The target was a NifU family protein from Komagataeibacter, part of the SUF system for iron-sulfur cluster assembly. Its site spanned helices, strands and loops, with nonpolar patches lying among basic side chains.

Target sequence: MAQDDLYRSVVLERAKSPRHAGDLPDAALHGQGSNPLCGDRVKLHAMVDAQGRIATLRHETRGCAICTASADLMAERVMGLGCMQVSRLQADLTAAVETGVAPAGLGELSVFAPLHQHRSRIRCAMLPWSALTEMLNDEKDR

Starting minibinder, 71 residues: KKEEAEEILMELLYSDPKDEKENVKIARKVFKKAYKLFGIEFDEKAFDKAVEDGWYFYENFKKIEKAIDAA

Co-folded model of the target and the binder:
């Protein structure tokens, strides 16, 4: 579909020009993940506020364009959110990539919905989210 | 050339390999095609090394993106 082509173009452009890539030397939280299918590797660096809401998030992503774009759009979308809100977004994104129908509230993350037709690539989009939620859950549990 | 390169890269990004071996085969085919489009020599040994290191997609994708920007 023409909309799917537009979504795929957004993925390529964001992977080319990420806005939240890099190190964060003073980060209090660190996360990581890997996906052997594509050779994706993600590192996350985050600061949270006193309420556990994300104040700053940077990623160092080496992998496919889908993984890179997902990490960058994630970093942008989750700013100001806490663990429960991030988990709800992760569930909504999972639904979108599994069904092709994006729930309201995903915003630009809806560009990954075409992956429902390319199921082996779903894990590329979800890897940064797994790393983030694991990092946030480890902080909460400690 | 940009549109053509993007269509070639999308063949890889929106494929459905069953395992890493199949993904590497598709990636090799796609990057060879993209390199040919820009007249860039595809170095098989460098690609194999990048597969071992896990950077084959990242390194080759960045090289094609640079070629697109230069065109």
């Amino acid at each position: 579909m023409a909309q799917d082509d537009l979504y795929r173009s957004v993925v390529l452009e964001r992977a080319k020009s990420p806005r939240h890539a890099g190190d964060l030397p003073d980060a209090a939280l660190h996360g990581q993940g890997s996906n052997p299918l594509c050779g994706d590797r993600v590192k996350l660096h985050a600061m949270v506020d006193a309420q556990g809401r994300i104040a700053t998030l940077r990623h160092e992503t080496r992998g496919c364009a889908i993984c890179t774009a997902s990490a960058d759009l994630m970093a942008e979308r989750v700013m100001g959110l806490g663990c429960m809100q991030v988990s709800r977004l992760q569930a909504d994104l999972t639904a979108a990539v599994e069904t092709g129908v994006a729930p309201a509230g995903l915003g630009e993350l809806s560009v990954f919905a075409p992956l429902h037709q390319h199921r082996s690539r779903i894990r590329c989009a979800m890897l940064p989210w797994s790393a983030l939620t694991e990092m946030l859950n480890d902080e909460k549990d400690r | 050339k940009k549109e053509e390169a993007e269509e070639i890269l999308m063949e890889l990004l929106y494929s459905d390999p069953k395992d890493e071996k199949e993904n590497v085969k598709i990636a090799r085919k796609v990057f060879k095609k993209a390199y040919k489009l820009f007249g860039i020599e595809f170095d098989e040994k460098a690609f194999d090394k990048a597969v071992e290191d896990g950077w084959y997609f990242y390194e080759n994708f960045k090289k094609i993106e640079k070629a697109i920007d230069a065109a």

In the starting design, binder helix 1 lay against target R8, L12, A65 and I66, and the loop after it met target H118, S120 and R121. Binder helix 2 reached target L37, while helix 4 ran from target R62 to K16.

All structures and changes in binding were computed, and none was confirmed by measurement. Each mutant was made from, and compared with, the best design up to that point, called the reference.

The E6Y swap in helix 1 seemed to do nothing for predicted binding. Binder E6 had rested against target L12, and the tyrosine kept that contact while adding packing and a hydrogen bond with target E13. Elsewhere, binder M10 reached target S9, and binder E20 came off target L37. These changes brought no net benefit, and E6 stayed.

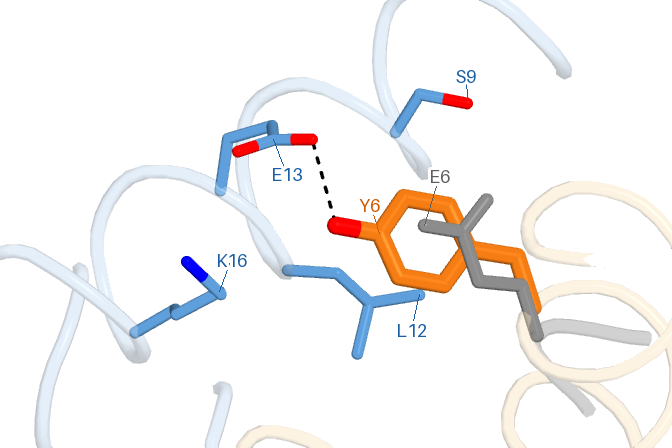
E6Y beside target S9, L12, E13 and K16, with the old side chain gray, the new one orange and target residues blue. Each close-up shows one of several predicted models, with close polar atoms joined by dashes; some don't hold up in repeat predictions, and the text doesn't count them.

Carrying W55D, the binder formed a modelled interaction stronger than that of the reference. The tryptophan in helix 4 had leaned on target R62, whereas the aspartate made salt bridges with target R41 and R62. A carboxylate probably suited these arginines better than a large neutral ring did, even though binder K2 now lay near the like charge of target K16. This mutant became the reference.

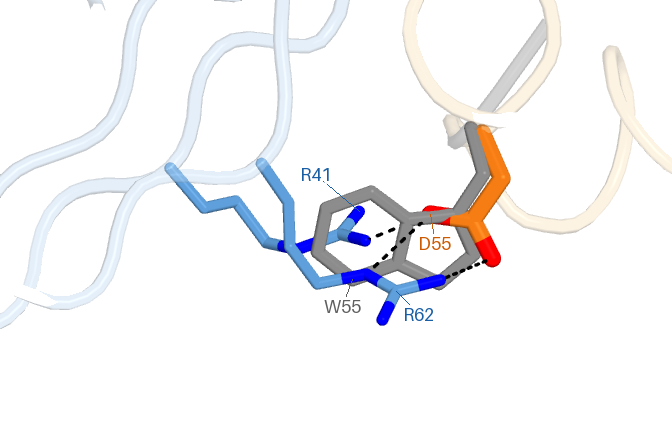
W55D beside target R41 and R62.

The binder with L12E was expected to bind less avidly than the reference. Binder L12, in helix 1, had hydrogen-bonded to target R121 through its backbone. The glutamate kept that bond and added a salt bridge to the same arginine, so the contacts did not explain the loss. The leucine may have supported the binder's own packing, and it was retained.

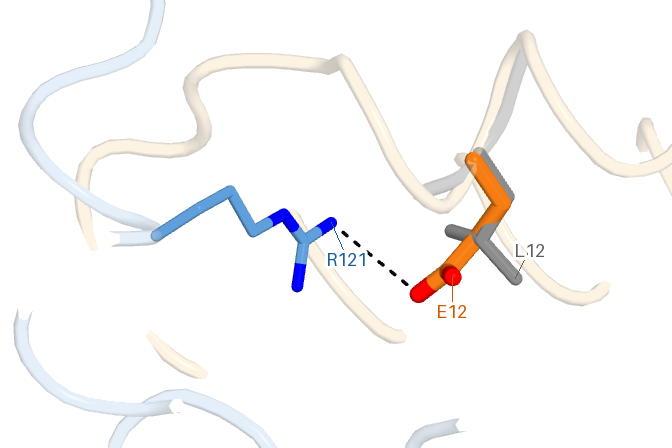
L12E beside target R121.

The Y58F swap appeared to leave predicted binding where it was. The tyrosine in helix 4 had lain against target R62, and the phenylalanine did the same while also reaching target G63. The hydroxyl therefore seemed dispensable in this background, but with nothing gained the reference kept Y58.

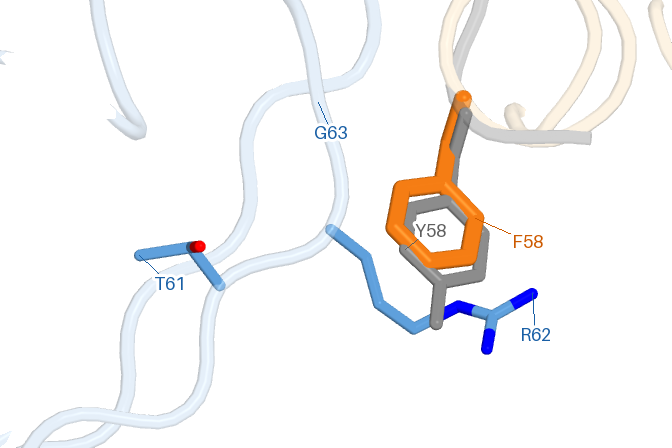
Y58F beside target T61, R62 and G63.

With D55K, the computed interaction was weaker than that of the reference. The lysine still touched target R62, but it put a positive charge beside that arginine and gave up the aspartate's salt bridges. The backbone hydrogen bond from binder D53 to target R41 also disappeared. This supported the idea that the patch favored negative charge, and D55 stayed.

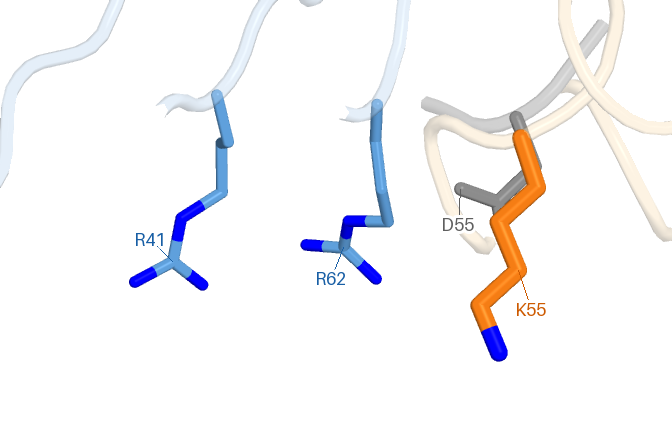
D55K beside target R41 and R62.

The M10D mutant was predicted to bind far less avidly than the reference. The methionine in helix 1 had packed against target R8 and L12, and with aspartate there the binder could not be placed reliably. A short, charged side chain was probably a poor substitute for a flexible nonpolar one against the leucine, despite the arginine nearby. The swap was dropped.

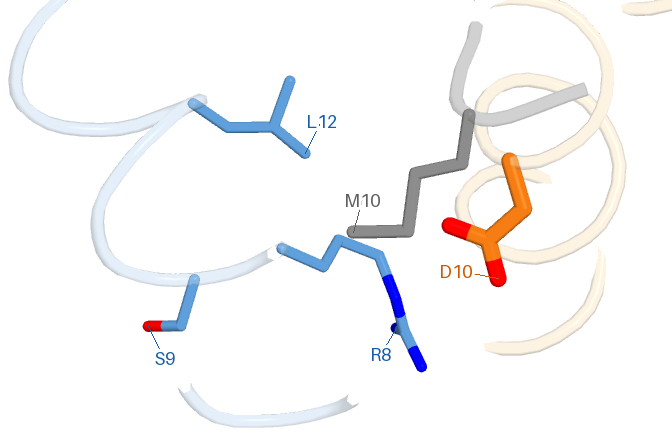
M10D beside target R8, S9 and L12.

The D69Y swap seemed to hurt predicted binding. Binder D69, near the end of helix 4, had formed a salt bridge with target K16, which a neutral tyrosine could not supply. Losing that pairing was a plausible cause, although the mutant's bound arrangement was too uncertain to show it. The aspartate remained.

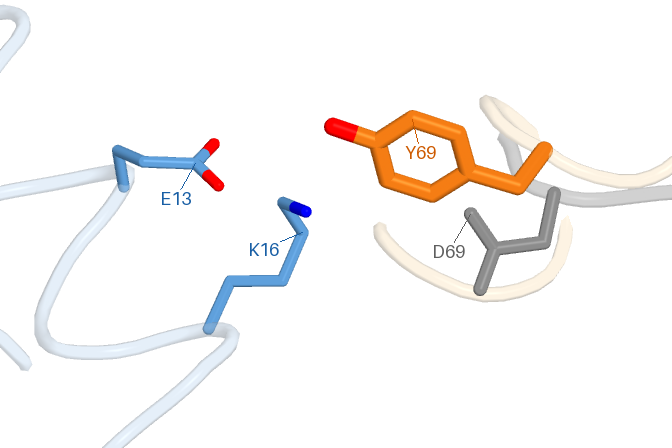
D69Y beside target E13 and K16.

Carrying F61L, the binder had a far weaker modelled interaction than the reference. The phenylalanine in helix 4 had covered target L12 and A65, and no dependable complex emerged for the mutant. Since leucine is also nonpolar, the result suggested that the size or flat shape of the ring mattered on this patch. F61 was kept.

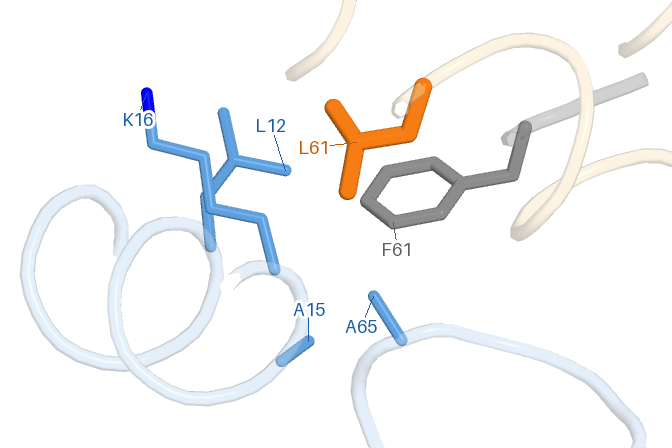
F61L beside target L12, A15, K16 and A65.

The binder with E20M was expected to bind about as avidly as the reference. The glutamate in helix 2 had rested on target L37, while the methionine only grazed target P36 and L37. Binder P17 traded its backbone hydrogen bond to target S120 for packing, and binder F61 lost touch with target L12. The charge at position 20 seemed unnecessary, but the reference was unchanged.

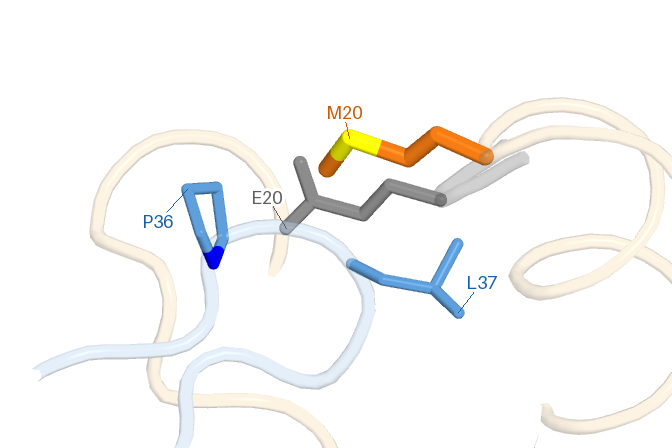
E20M beside target P36 and L37.

The Y14N swap appeared to help predicted binding greatly. The tyrosine at the end of helix 1 had packed against target R8, L115 and H118. The asparagine kept the packing and backbone hydrogen bond with H118 and added a side-chain hydrogen bond to it.

Around the interface, binder E6 gained a salt bridge with target R8, binder M10 reached target Y7, and the backbone of binder G54 bonded to target R41. Binder K2 no longer lay close to target K16, though binder P17 lost its bond to target S120 and binder F61 its contact with target A65. The smaller polar residue may have let the whole binder settle more favorably. W55D+Y14N became the reference.

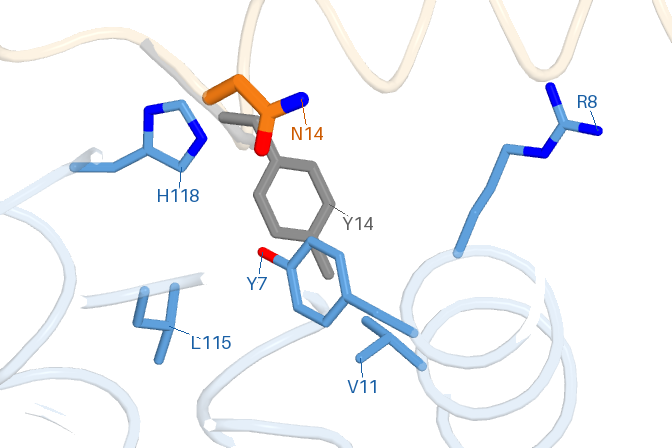
Y14N beside target Y7, R8, V11, L115 and H118.

With E20Y, the computed interaction roughly matched that of the reference. Where the glutamate had touched target L37 alone, the tyrosine spread over target L37, C38 and G39 and made a backbone-to-backbone hydrogen bond with L37. The broader footprint brought no evident advantage, and the swap was not carried forward.

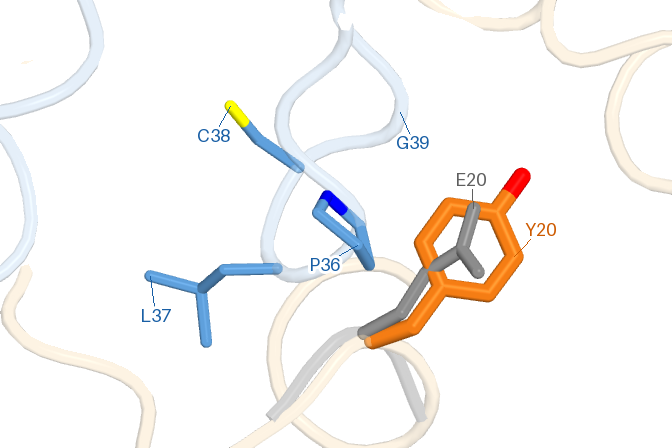
E20Y beside target P36, L37, C38 and G39.

The D16S mutant was predicted to bind less avidly than the reference. From the loop after helix 1, the aspartate had touched target H118 and hydrogen-bonded to the backbone of target R119 and S120, as well as to the S120 side chain. Serine made only glancing contact with this stretch. Shorter and uncharged, it probably could not replace the carboxylate as an acceptor, and D16 stayed.

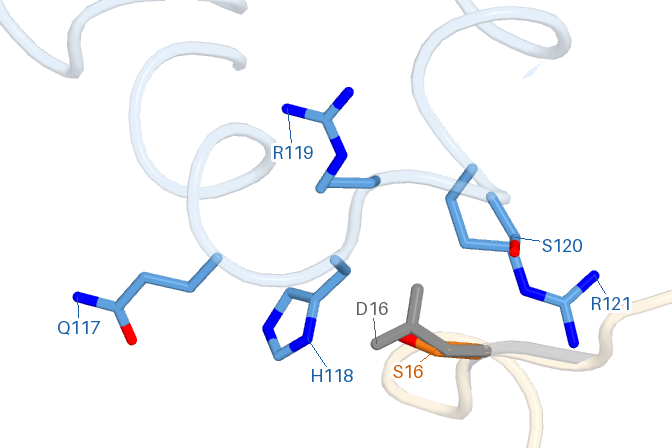
D16S beside target Q117, H118, R119, S120 and R121.

The E20I swap seemed to hurt predicted binding severely. Isoleucine still lay against target L37, and binder F61 regained target A65. However, hydrogen bonds were lost between binder D16 and target R119 and between binder G54 and target R41, and binder F57 left target G63. Because methionine and tyrosine had been tolerated here, loss of charge was an unlikely cause. Branching close to the backbone may have disturbed helix 2, and the swap was discarded.

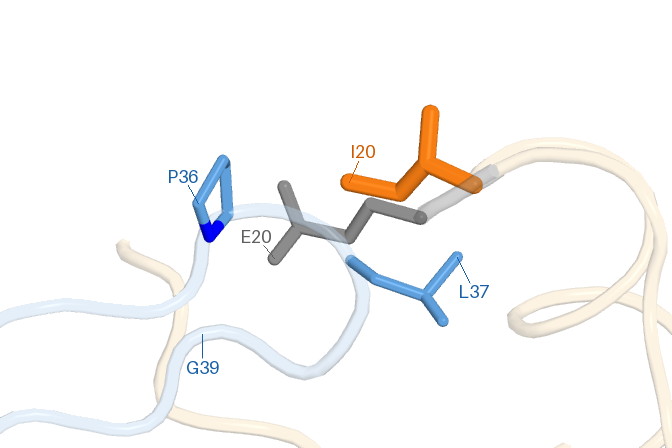
E20I beside target P36, L37 and G39.

Carrying D55E, the binder formed a modelled interaction about equal to that of the reference. In this background the aspartate paired only with target R41, while the longer glutamate bridged to target R41 and R62. Binder P17 gained contact with target S120, but binder D16 lost its hold on target H118 and R119. Either acid apparently served this patch, and D55 remained.

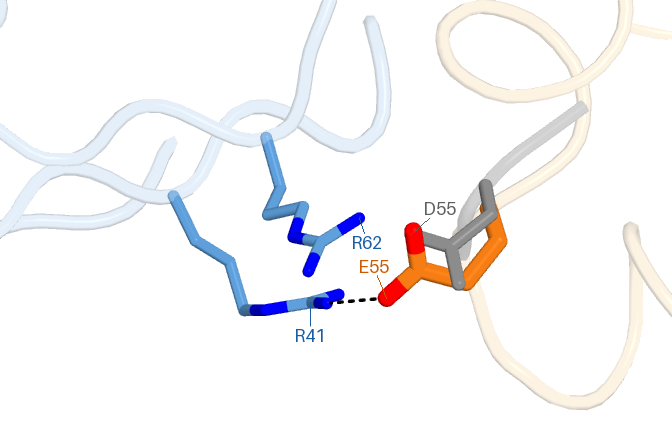
D55E beside target R41 and R62.

The binder with F57Q was expected to bind more avidly than the reference. The phenylalanine in helix 4 had lain over target G63, C64 and A65. Glutamine stayed against G63 and C64 and added a hydrogen bond to the backbone of target C38, suggesting that an amide suited this partly polar spot better than a ring. Binder F61 also recovered target A65, and binder P17 gained packing and a backbone hydrogen bond with target S120. W55D+Y14N+F57Q became the reference.

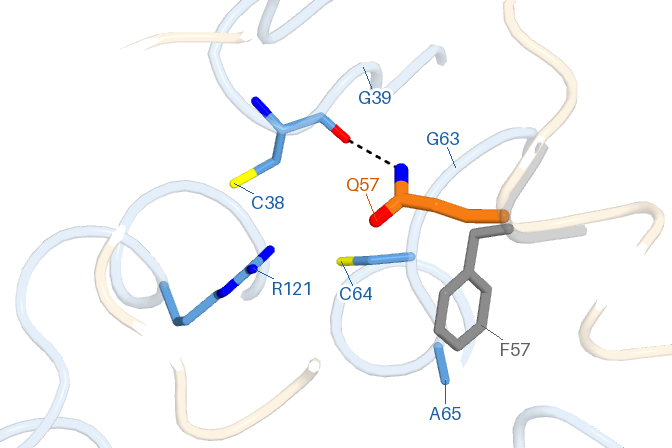
F57Q beside target C38, G39, G63, C64, A65 and R121.

The D19Y swap appeared to damage predicted binding heavily. Binder D19, in the loop before helix 2, had only brushed target L37, and the mutant gave no trustworthy bound structure. So light a contact did not explain so large a loss. The aspartate may have helped shape the loop or start the helix, and it was kept.

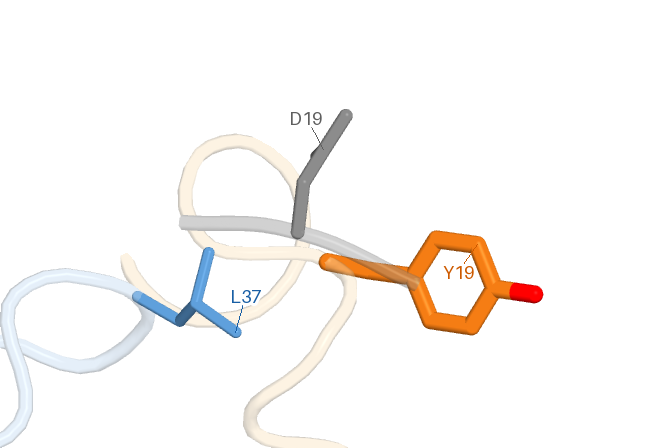
D19Y beside target L37.

With L12K, the computed interaction was weaker than that of the reference. The backbone hydrogen bond to target R121 survived, but the lysine brought a like charge near that arginine. Binder N14 lost a hydrogen bond to target Y7, while binder N23 and Q57 gained bonds to the backbone of target C38 and G39, respectively. Repulsion may have contributed, but glutamate had also fared worse here, so losing the nonpolar leucine was the likelier shared cause. Binder L12 stayed.

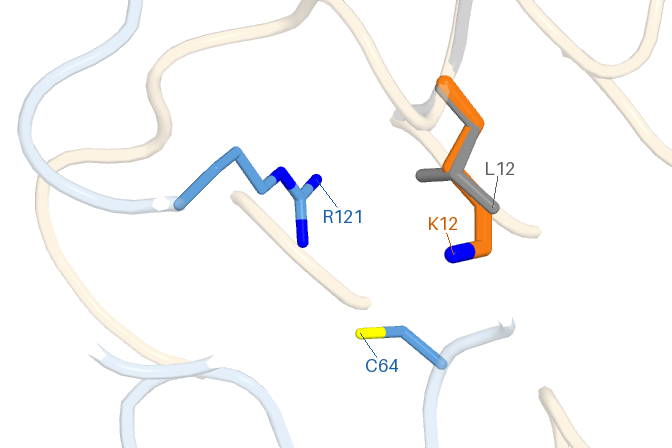
L12K beside target C64 and R121.

The E7F mutant was predicted to bind about as avidly as the reference. The glutamate in helix 1 had scarcely reached target R8, whereas the phenylalanine packed against it. Extra contact at this apparently peripheral position seemed to count for little, and the swap was not adopted.

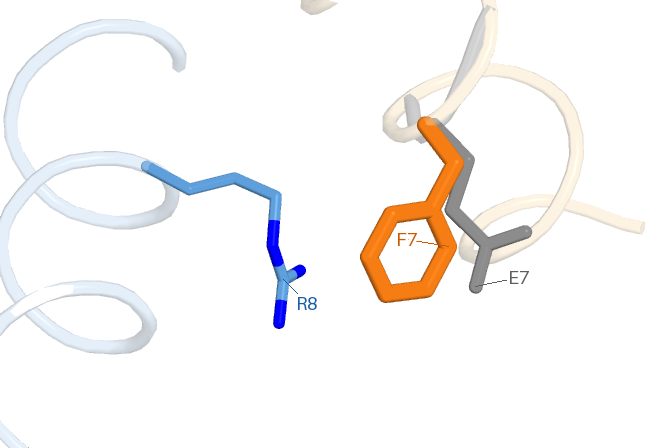
E7F beside target R8.

The N14G swap seemed to weaken predicted binding sharply. The asparagine had hydrogen-bonded to target Y7 and H118 and rested against the histidine, while the glycine mutant's position on the target was uncertain. Glycine offered no side chain for those bonds and may also have loosened the end of helix 1. Simply removing bulk therefore did not appear sufficient here, and N14 was retained.

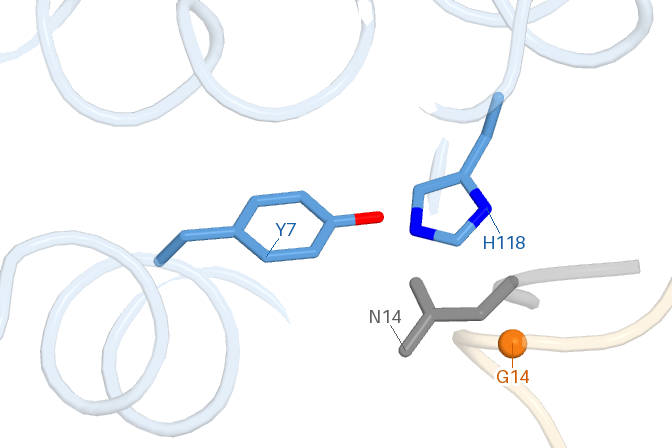
N14G beside target Y7 and H118.

The best design overall was Y14N+W55D+F57Q, which was predicted to bind far better than the start and had a confidently modelled interface.

Final sequence: KKEEAEEILMELLNSDPKDEKENVKIARKVFKKAYKLFGIEFDEKAFDKAVEDGDYQYENFKKIEKAIDAA

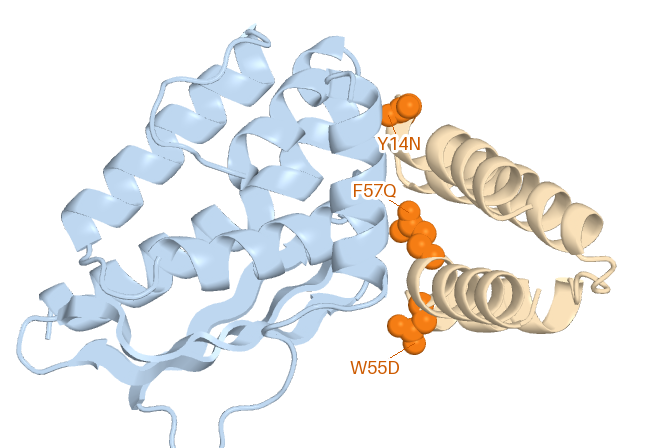
The whole final complex, with the target pale blue, the binder pale orange and the side chains changed by Y14N+W55D+F57Q as orange spheres.

Taken together, the predictions favored a binder with substantial nonpolar side chains around target L12: methionine at binder position 10 and an aromatic ring at 61. They favored acids facing basic target residues, with aspartate or glutamate at binder position 55 for target R41 and R62, and aspartate at 69 for target K16. Well-placed hydrogen-bonding groups completed the interface, with binder N14 meeting target Y7 and H118, binder D16 meeting target S120, and binder Q57 reaching the backbone of target C38.

Binder positions 6, 7 and 58 tolerated the aromatic swaps tried without benefiting, and position 20 accepted methionine or tyrosine. The predictions argued against isoleucine at binder position 20, a positive charge at 55, and either charge at 12, even with a salt bridge on offer. They also disfavored tyrosine at 19 or 69, and cutting back the side chains of binder M10, N14, D16 or F61.